# Substitutions in a nanobody against Polynucleobacter arsenate reductase

The nanobody covered a surface of Polynucleobacter arsenate reductase made of helices and their adjoining loops, where exposed hydrophobic side chains lay among polar and charged ones. All structures and binding effects described here were computed, not measured.

Target sequence: MITLYHNTKCKTSRDTLEILENSGEPHQVVLYLTTPPSEAELRHIIKATGGSVRDILRQKGTPFEELDLGNPQWSDEDLIGFMLQHPILMNRPIAINGNQGALCRPPEKILDLLS

Starting nanobody: QVQLQESGGGLEQPGGSLRLSCATSGVAMSRLTMGWYRQAPGKQRELVATFLGDRGTAYADFVEGRFTISRDNAKNTVYLQMNGLRPEDTAVYYCHAVSVDVETEKIDSYWGQGTQVTVSS

The predicted pose of the binder on its target:
Amino acid sequence: MITLYHNTKCKTSRDTLEILENSGEPHQVVLYLTTPPSEAELRHIIKATGGSVRDILRQKGTPFEELDLGNPQWSDEDLIGFMLQHPILMNRPIAINGNQGALCRPPEKILDLLS
Amino acid sequence: QVQLQESGGGLEQPGGSLRLSCATSGVAMSRLTMGWYRQAPGKQRELVATFLGDRGTAYADFVEGRFTISRDNAKNTVYLQMNGLRPEDTAVYYCHAVSVDVETEKIDSYWGQGTQVTVSS
């Protein structure tokens, strides 16, 4: 079962969903801006996508600059806190299949998660 | 219209204390992510402390445990308690609020006028 953390306003996210739908793979879609991940879900996403918070931290179109999040002083725990407060900081789309996950940029990376 | 009004700045000695206040109006404070920034002459504005909703707070490294952000929701006011002041803390301190509309992804950023903190040597 694949979970896709999706943003309908993002072309990459829509293209990824199209690939997933065409694959016939069982899946669910989470609109993470309106139904944000819990802390436990976010930590699982980070671990499944390679363990780096900054790899899934979105910059453009977010408060990234206002909050000075490029500053290396911010710990992973700080960044997780910022992302829980502002789900828009979560990069997209992210696909999770059990303990495996990927930031699907480019969209075709979702093919690595199909069974 | 969202308005932010800082107060409590002034002149202090090294090792001294100040308490900054930021009164908010025009929107419920629960809809805002609020924090304190500072800007010294010739430097970029930098984050000092911010709330992370009900999950806690974050502080810049230079704070070194000397400052505490707090709030009183009934008074729509955010505070910065500044202890152990140093000459390098001299700056204009700004209250900042961010709101994000999840449907439009519009980010609104609001700044107060600033309050001057001066720490003599």

Numbering is sequential along each chain and follows no antibody scheme. At the start, CDR1 and CDR2 lay over target G81 to H86, framework residues met target E66, Q73 and W74, and CDR3 reached from target P63 to N7 and K9. Each round altered the working design, meaning the best nanobody so far. Residues belong to the binder unless marked as the target's.

## Round 1: V98I

V98I, in CDR3, was predicted to be advantageous. Valine had touched only target P63, whereas isoleucine also reached target L67, so its extra carbon probably filled out a hydrophobic contact. I98 entered the working design.

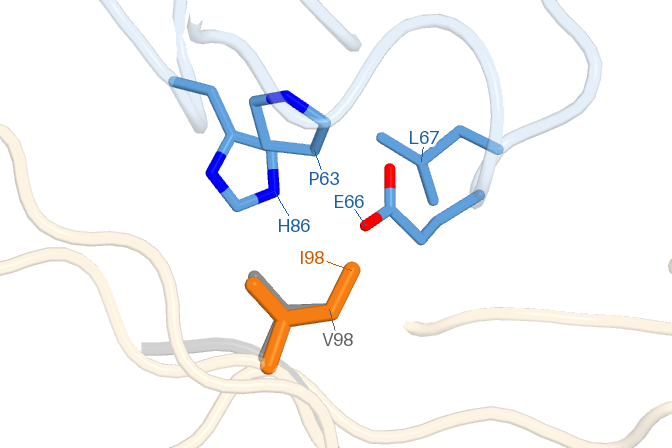
V98I beside target P63, E66, L67 and H86, with the old side chain gray, the new one orange and target residues blue. In every panel, a dashed line is a polar contact in that particular model; a bond that most other predictions lack is treated as absent in the text.

## Round 2: T33A and I107P

With T33A in CDR1 and I107P in CDR3, the modelled interface deteriorated. Alanine gave up threonine's hydrogen bond to target Q85 and its packing against H86, while proline kept target P63 but lost T62. Either loss could have mattered, and neither substitution was kept.

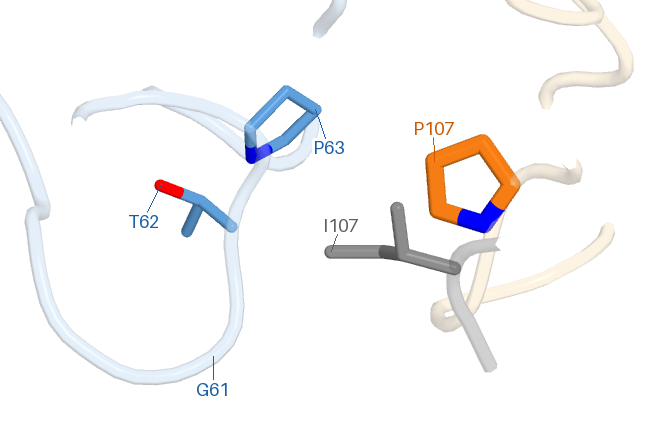
I107P beside target G61, T62 and P63.

## Round 3: R55I and I98V

R55I in CDR2, combined with I98V, was predicted to destabilize the complex and was dropped. I55 still rested on target G81 and L84 but lacked arginine's salt bridge to target E39. V98 withdrew from target L67, undoing round 1, which alone might explain the result.

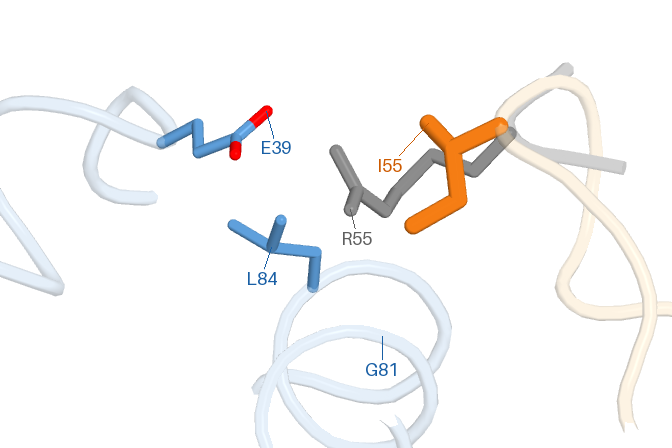
R55I with target E39, G81 and L84.

## Round 4: E103P and E105L

The CDR3 pair E103P and E105L was predicted to be severely damaging. Leucine preserved packing against target L33 and I88 but could not replace glutamate's hydrogen bond to target N7 or salt bridge to target R58. That loss seemed the likelier cause, although P103, whose backbone bonded to target K9, may also have constrained the loop. Both were discarded.

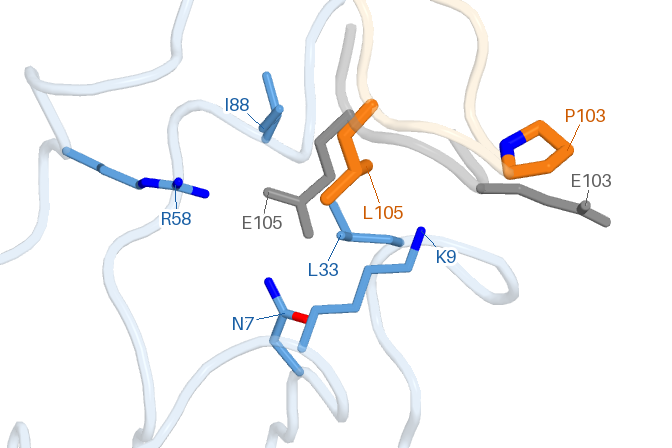
E105L and E103P among target N7, K9, L33, R58 and I88.

## Round 5: I98V and T104I

The modelled interaction got weaker with I98V and T104I, so the working design stood. This time valine touched target L67 but not P63, again suggesting it was too short to span both. CDR3 position 104, previously without a lasting contact, only grazed target K9 as isoleucine.

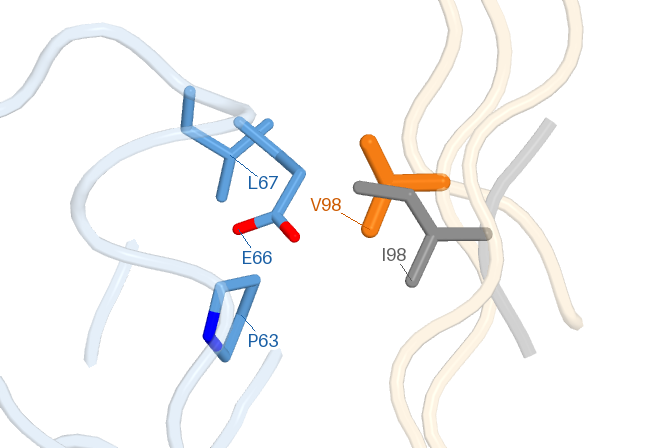
I98V near target P63, E66 and L67.

## Round 6: T50R and R55Q

After T50R and R55Q in CDR2, the modelled interface deteriorated sharply. R50 kept target F82 and reached L67, but Q55 let go of target E39, G81 and L84. Hydrogen bonds from Y37 to target E66 and from G53 to target Q85 also vanished, perhaps because the bulky R50 shifted the binder. The pair was rejected.

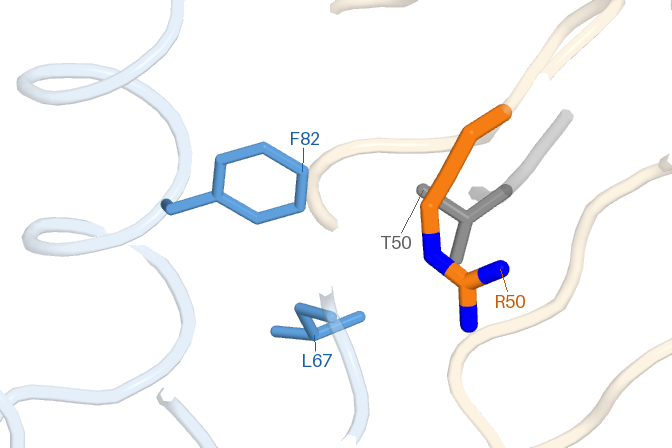
T50R with target L67 and F82.

## Round 7: R55Y and I107V

Together, R55Y and I107V were predicted to stabilize the complex, and both were carried forward. Tyrosine lay against target L84 and Q85, giving up the salt bridge to target E39 but removing a positive charge near target R43. V107 retained target T62 and P63. Ring packing and reduced repulsion were plausible reasons, though neither substitution was tested alone.

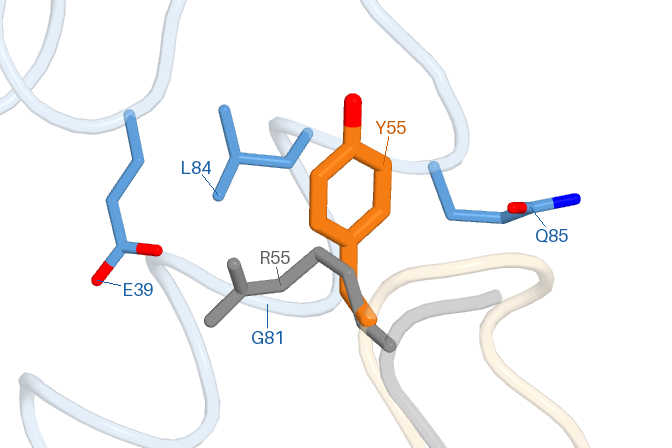
R55Y beside target E39, G81, L84 and Q85.

## Round 8: L52Y and Y55L

The CDR2 substitutions L52Y and Y55L weakened the modelled interaction and were not retained. Y52 added target Q85 to leucine's contacts with target G81 and F82. L55, however, made no lasting contact where tyrosine had covered target L84 and Q85.

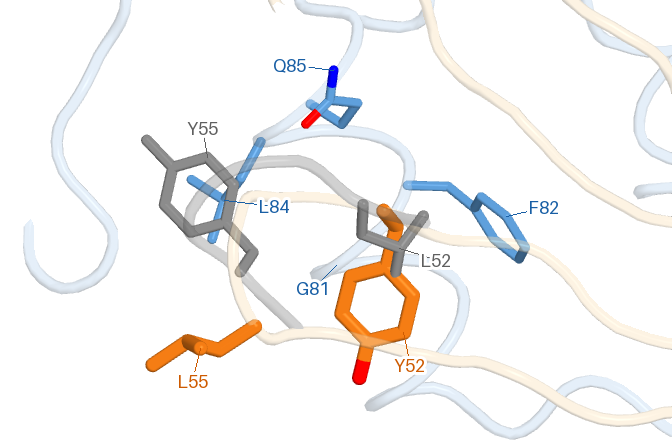
L52Y and Y55L with target G81, F82, L84 and Q85.

## Round 9: V102I and V107S

V102I and V107S, both in CDR3, were predicted to be damaging. I102 touched target L33 just as valine had, while S107 kept target P63 but lost T62. A small polar side chain may have suited that patch less well. The working design was unchanged.

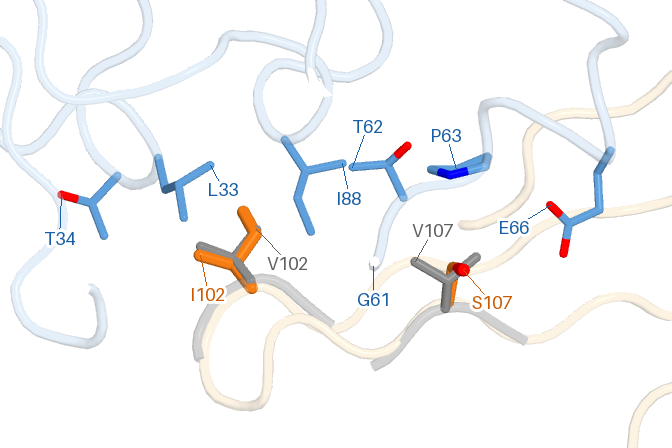
V107S and V102I among target L33, T34, G61, T62, P63, E66 and I88.

## Round 10: I98F

I98F was predicted to be tolerated, with no clear gain. The ring kept target P63 and L67 and added E66 and H86, but hydrogen bonds from T33 to target Q85 and from the E103 backbone to target K9 disappeared. These effects may have cancelled, and isoleucine stayed.

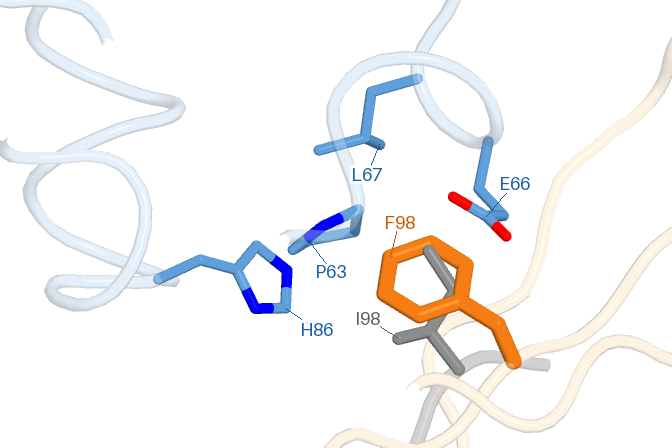
I98F against target P63, E66, L67 and H86.

## Round 11: L52K and I98R

L52K with I98R was predicted to destabilize the complex greatly and was discarded. The binder could not be placed reliably, leaving its new contacts unknown. Both substitutions put charge where hydrophobic side chains had covered target G81 and F82 or target P63 and L67, a likely mismatch.

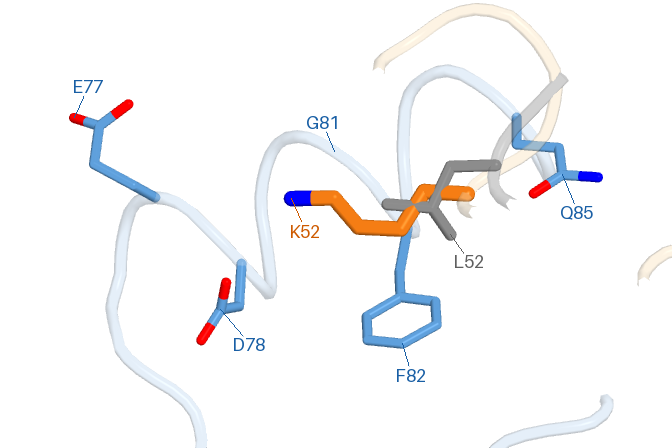
L52K with target E77, D78, G81, F82 and Q85.

## Round 12: L52Q and V102Y

The modelled interface deteriorated under L52Q and V102Y. Glutamine kept leucine's contacts and added a hydrogen bond to the backbone of target D78. Position 102 moved from target L33 to I88, and E105 also lost its packing against target K9 and L33. Uncovering target L33 may have contributed, and neither change was adopted.

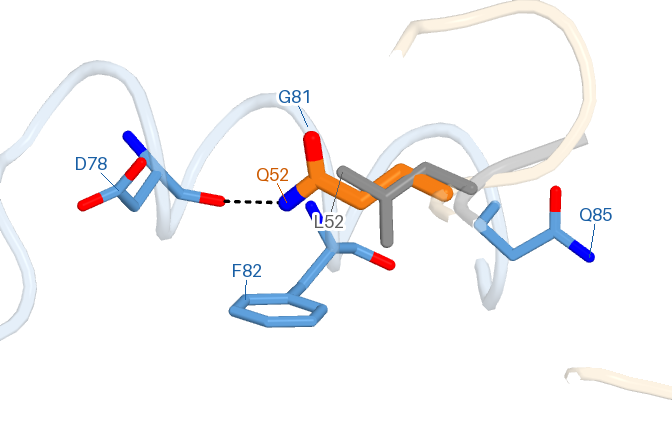
L52Q near target D78, G81, F82 and Q85.

## Round 13: L52Y

On its own, L52Y was predicted to be damaging, so leucine remained. Both side chains sat against target G81 and F82, and the contacts did not explain the difference.

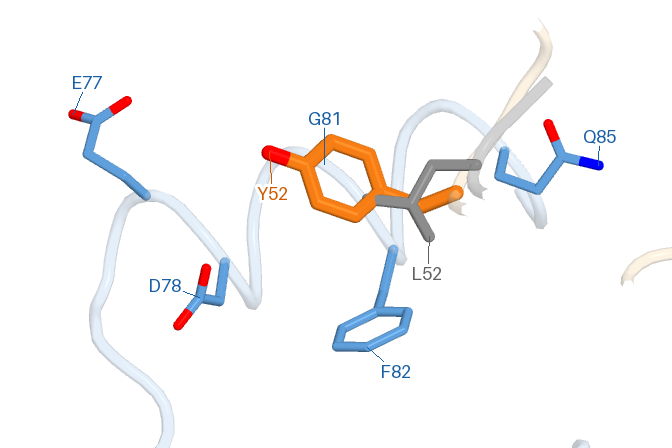
L52Y beside target E77, D78, G81, F82 and Q85.

## Round 14: Y59N and S109H

With Y59N in CDR2 and S109H in CDR3, the modelled interaction got stronger. Serine had only brushed target E66, whereas histidine hydrogen-bonded to it and packed against both it and target P63. Position 59 remained at the fringe of target W74. The contacts pointed to histidine without isolating its effect, and both substitutions joined the working design.

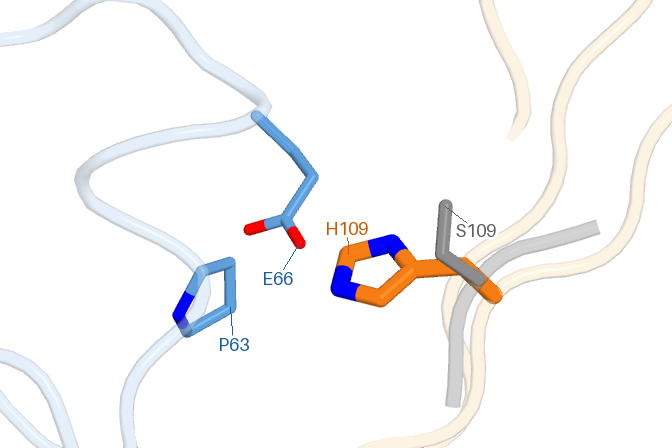
S109H with target P63 and E66.

## Round 15: L52Y and Y55R

Combining L52Y with Y55R made the modelled interaction much weaker, and both were dropped. Y52 gained a hydrogen bond to target D78, and R55 formed salt bridges to target E39 and E77. Yet arginine lost target Q85 and sat near the positive target R43, costs that may have added to that of replacing L52.

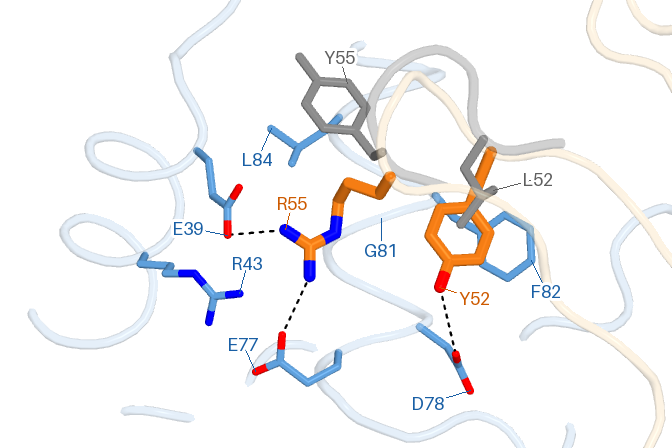
L52Y and Y55R among target E39, R43, E77, D78, G81, F82 and L84.

## Round 16: L52Y and I98F

L52Y paired with I98F was predicted to be tolerated but no better, leaving the working design in place. F98 touched the same residues as isoleucine. Y52 packed more broadly than leucine and hydrogen-bonded to target D78 and H86, while T33 and G53 lost their bonds to target Q85. The gains and losses apparently balanced.

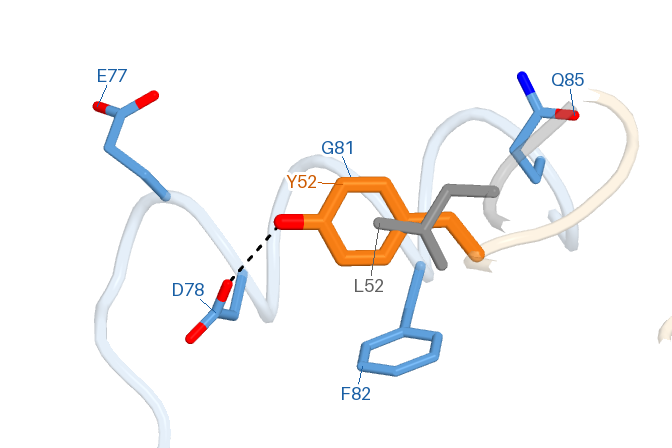
L52Y near target E77, D78, G81, F82 and Q85.

## Round 17: L52Y and N59Y

L52Y and the reversion N59Y were predicted to be strongly destabilizing and were set aside. Y52 again bonded to target D78, and Y59 merely skimmed target Q73 and W74. These contacts did not account for so large a decline.

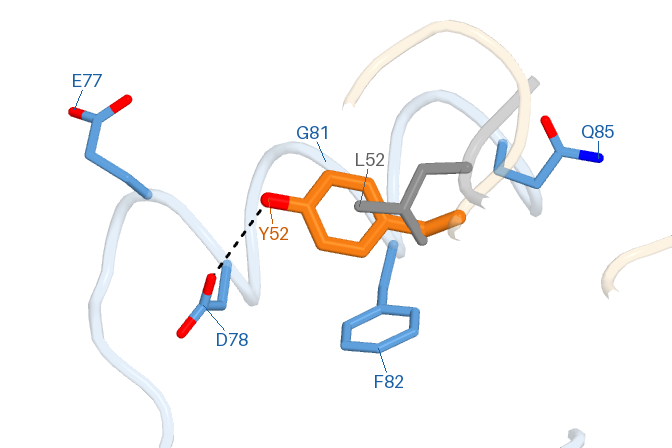
L52Y with target E77, D78, G81, F82 and Q85.

## Round 18: Y55R and N59Y

Under the reversions Y55R and N59Y, the modelled interface deteriorated. Arginine held target L84 but lost Q85, and position 59 stayed marginal to target W74. The result was consistent with a preference for Y55, though N59 may also have mattered. Both remained in the working design.

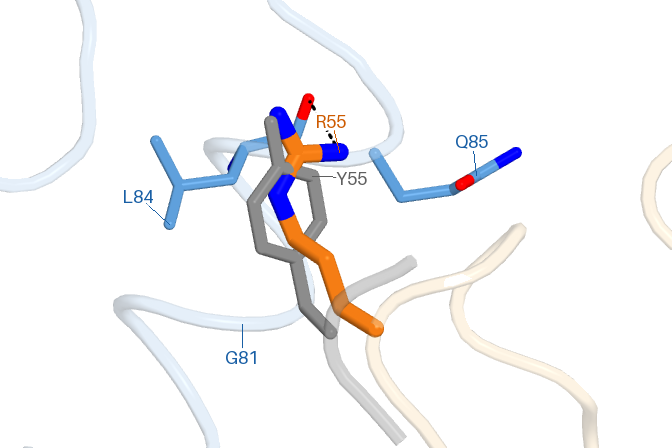
Y55R beside target G81, L84 and Q85.

## Round 19: T33V and G53L

T33V in CDR1 and G53L in CDR2 were predicted to be highly damaging and were not kept. Valine, lacking threonine's hydroxyl, touched target Q85 and H86 without hydrogen-bonding to them. L53 traded glycine's backbone bond to target Q85 for packing. Nonpolar contact appeared a poor replacement here, although the two effects could not be separated.

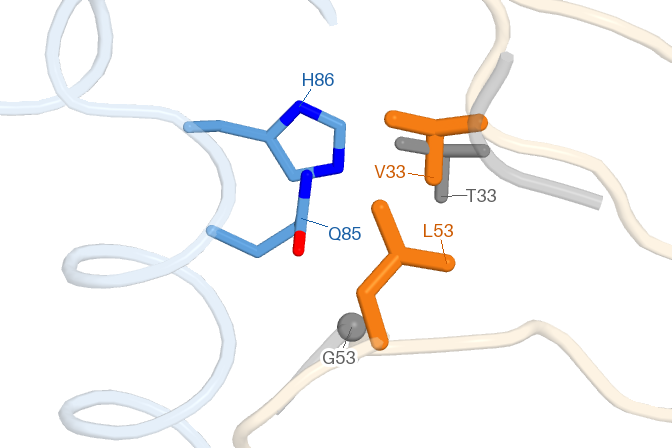
T33V and G53L with target Q85 and H86.

## The resulting design

The best design overall came from round 14: QVQLQESGGGLEQPGGSLRLSCATSGVAMSRLTMGWYRQAPGKQRELVATFLGDYGTANADFVEGRFTISRDNAKNTVYLQMNGLRPEDTAVYYCHAISVDVETEKVDHYWGQGTQVTVSS

It carried R55Y, Y59N, V98I, I107V and S109H. Its interface was confidently modelled and predicted to be far better than the starting one.

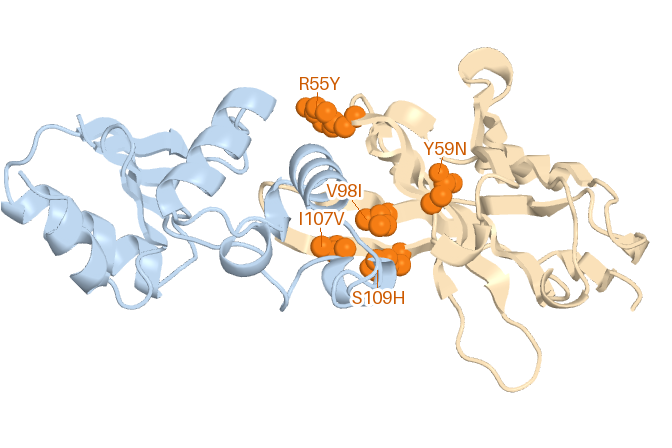
The whole final complex, with the target pale blue, the binder pale orange and side chains that differ from the start as orange spheres.

## What this target wants from a binder

The predictions favored medium-sized hydrophobic side chains at the center: leucine at 52 over target G81 and F82, and isoleucine at 98 across target P63 and L67. Phenylalanine at 98 was tolerated, while valine appeared too short. Around these, paired substitutions supported tyrosine at 55 on target L84 and Q85, valines at 102 and 107 on target L33 and P63 respectively, and histidine at 109 on target E66. Asparagine at 59 had no clear contact role.

The favored designs also kept their polar anchors: the T33 hydroxyl at target Q85 and H86, the G53 backbone at target Q85, and the E105 carboxylate at target N7 and R58. Though mostly drawn from paired changes, the predictions argued against making these anchors hydrophobic, placing positive charge at 50, 52 or 98, or returning arginine to 55 near target R43. Tyrosine at 52 was at best neutral, even when it added contacts.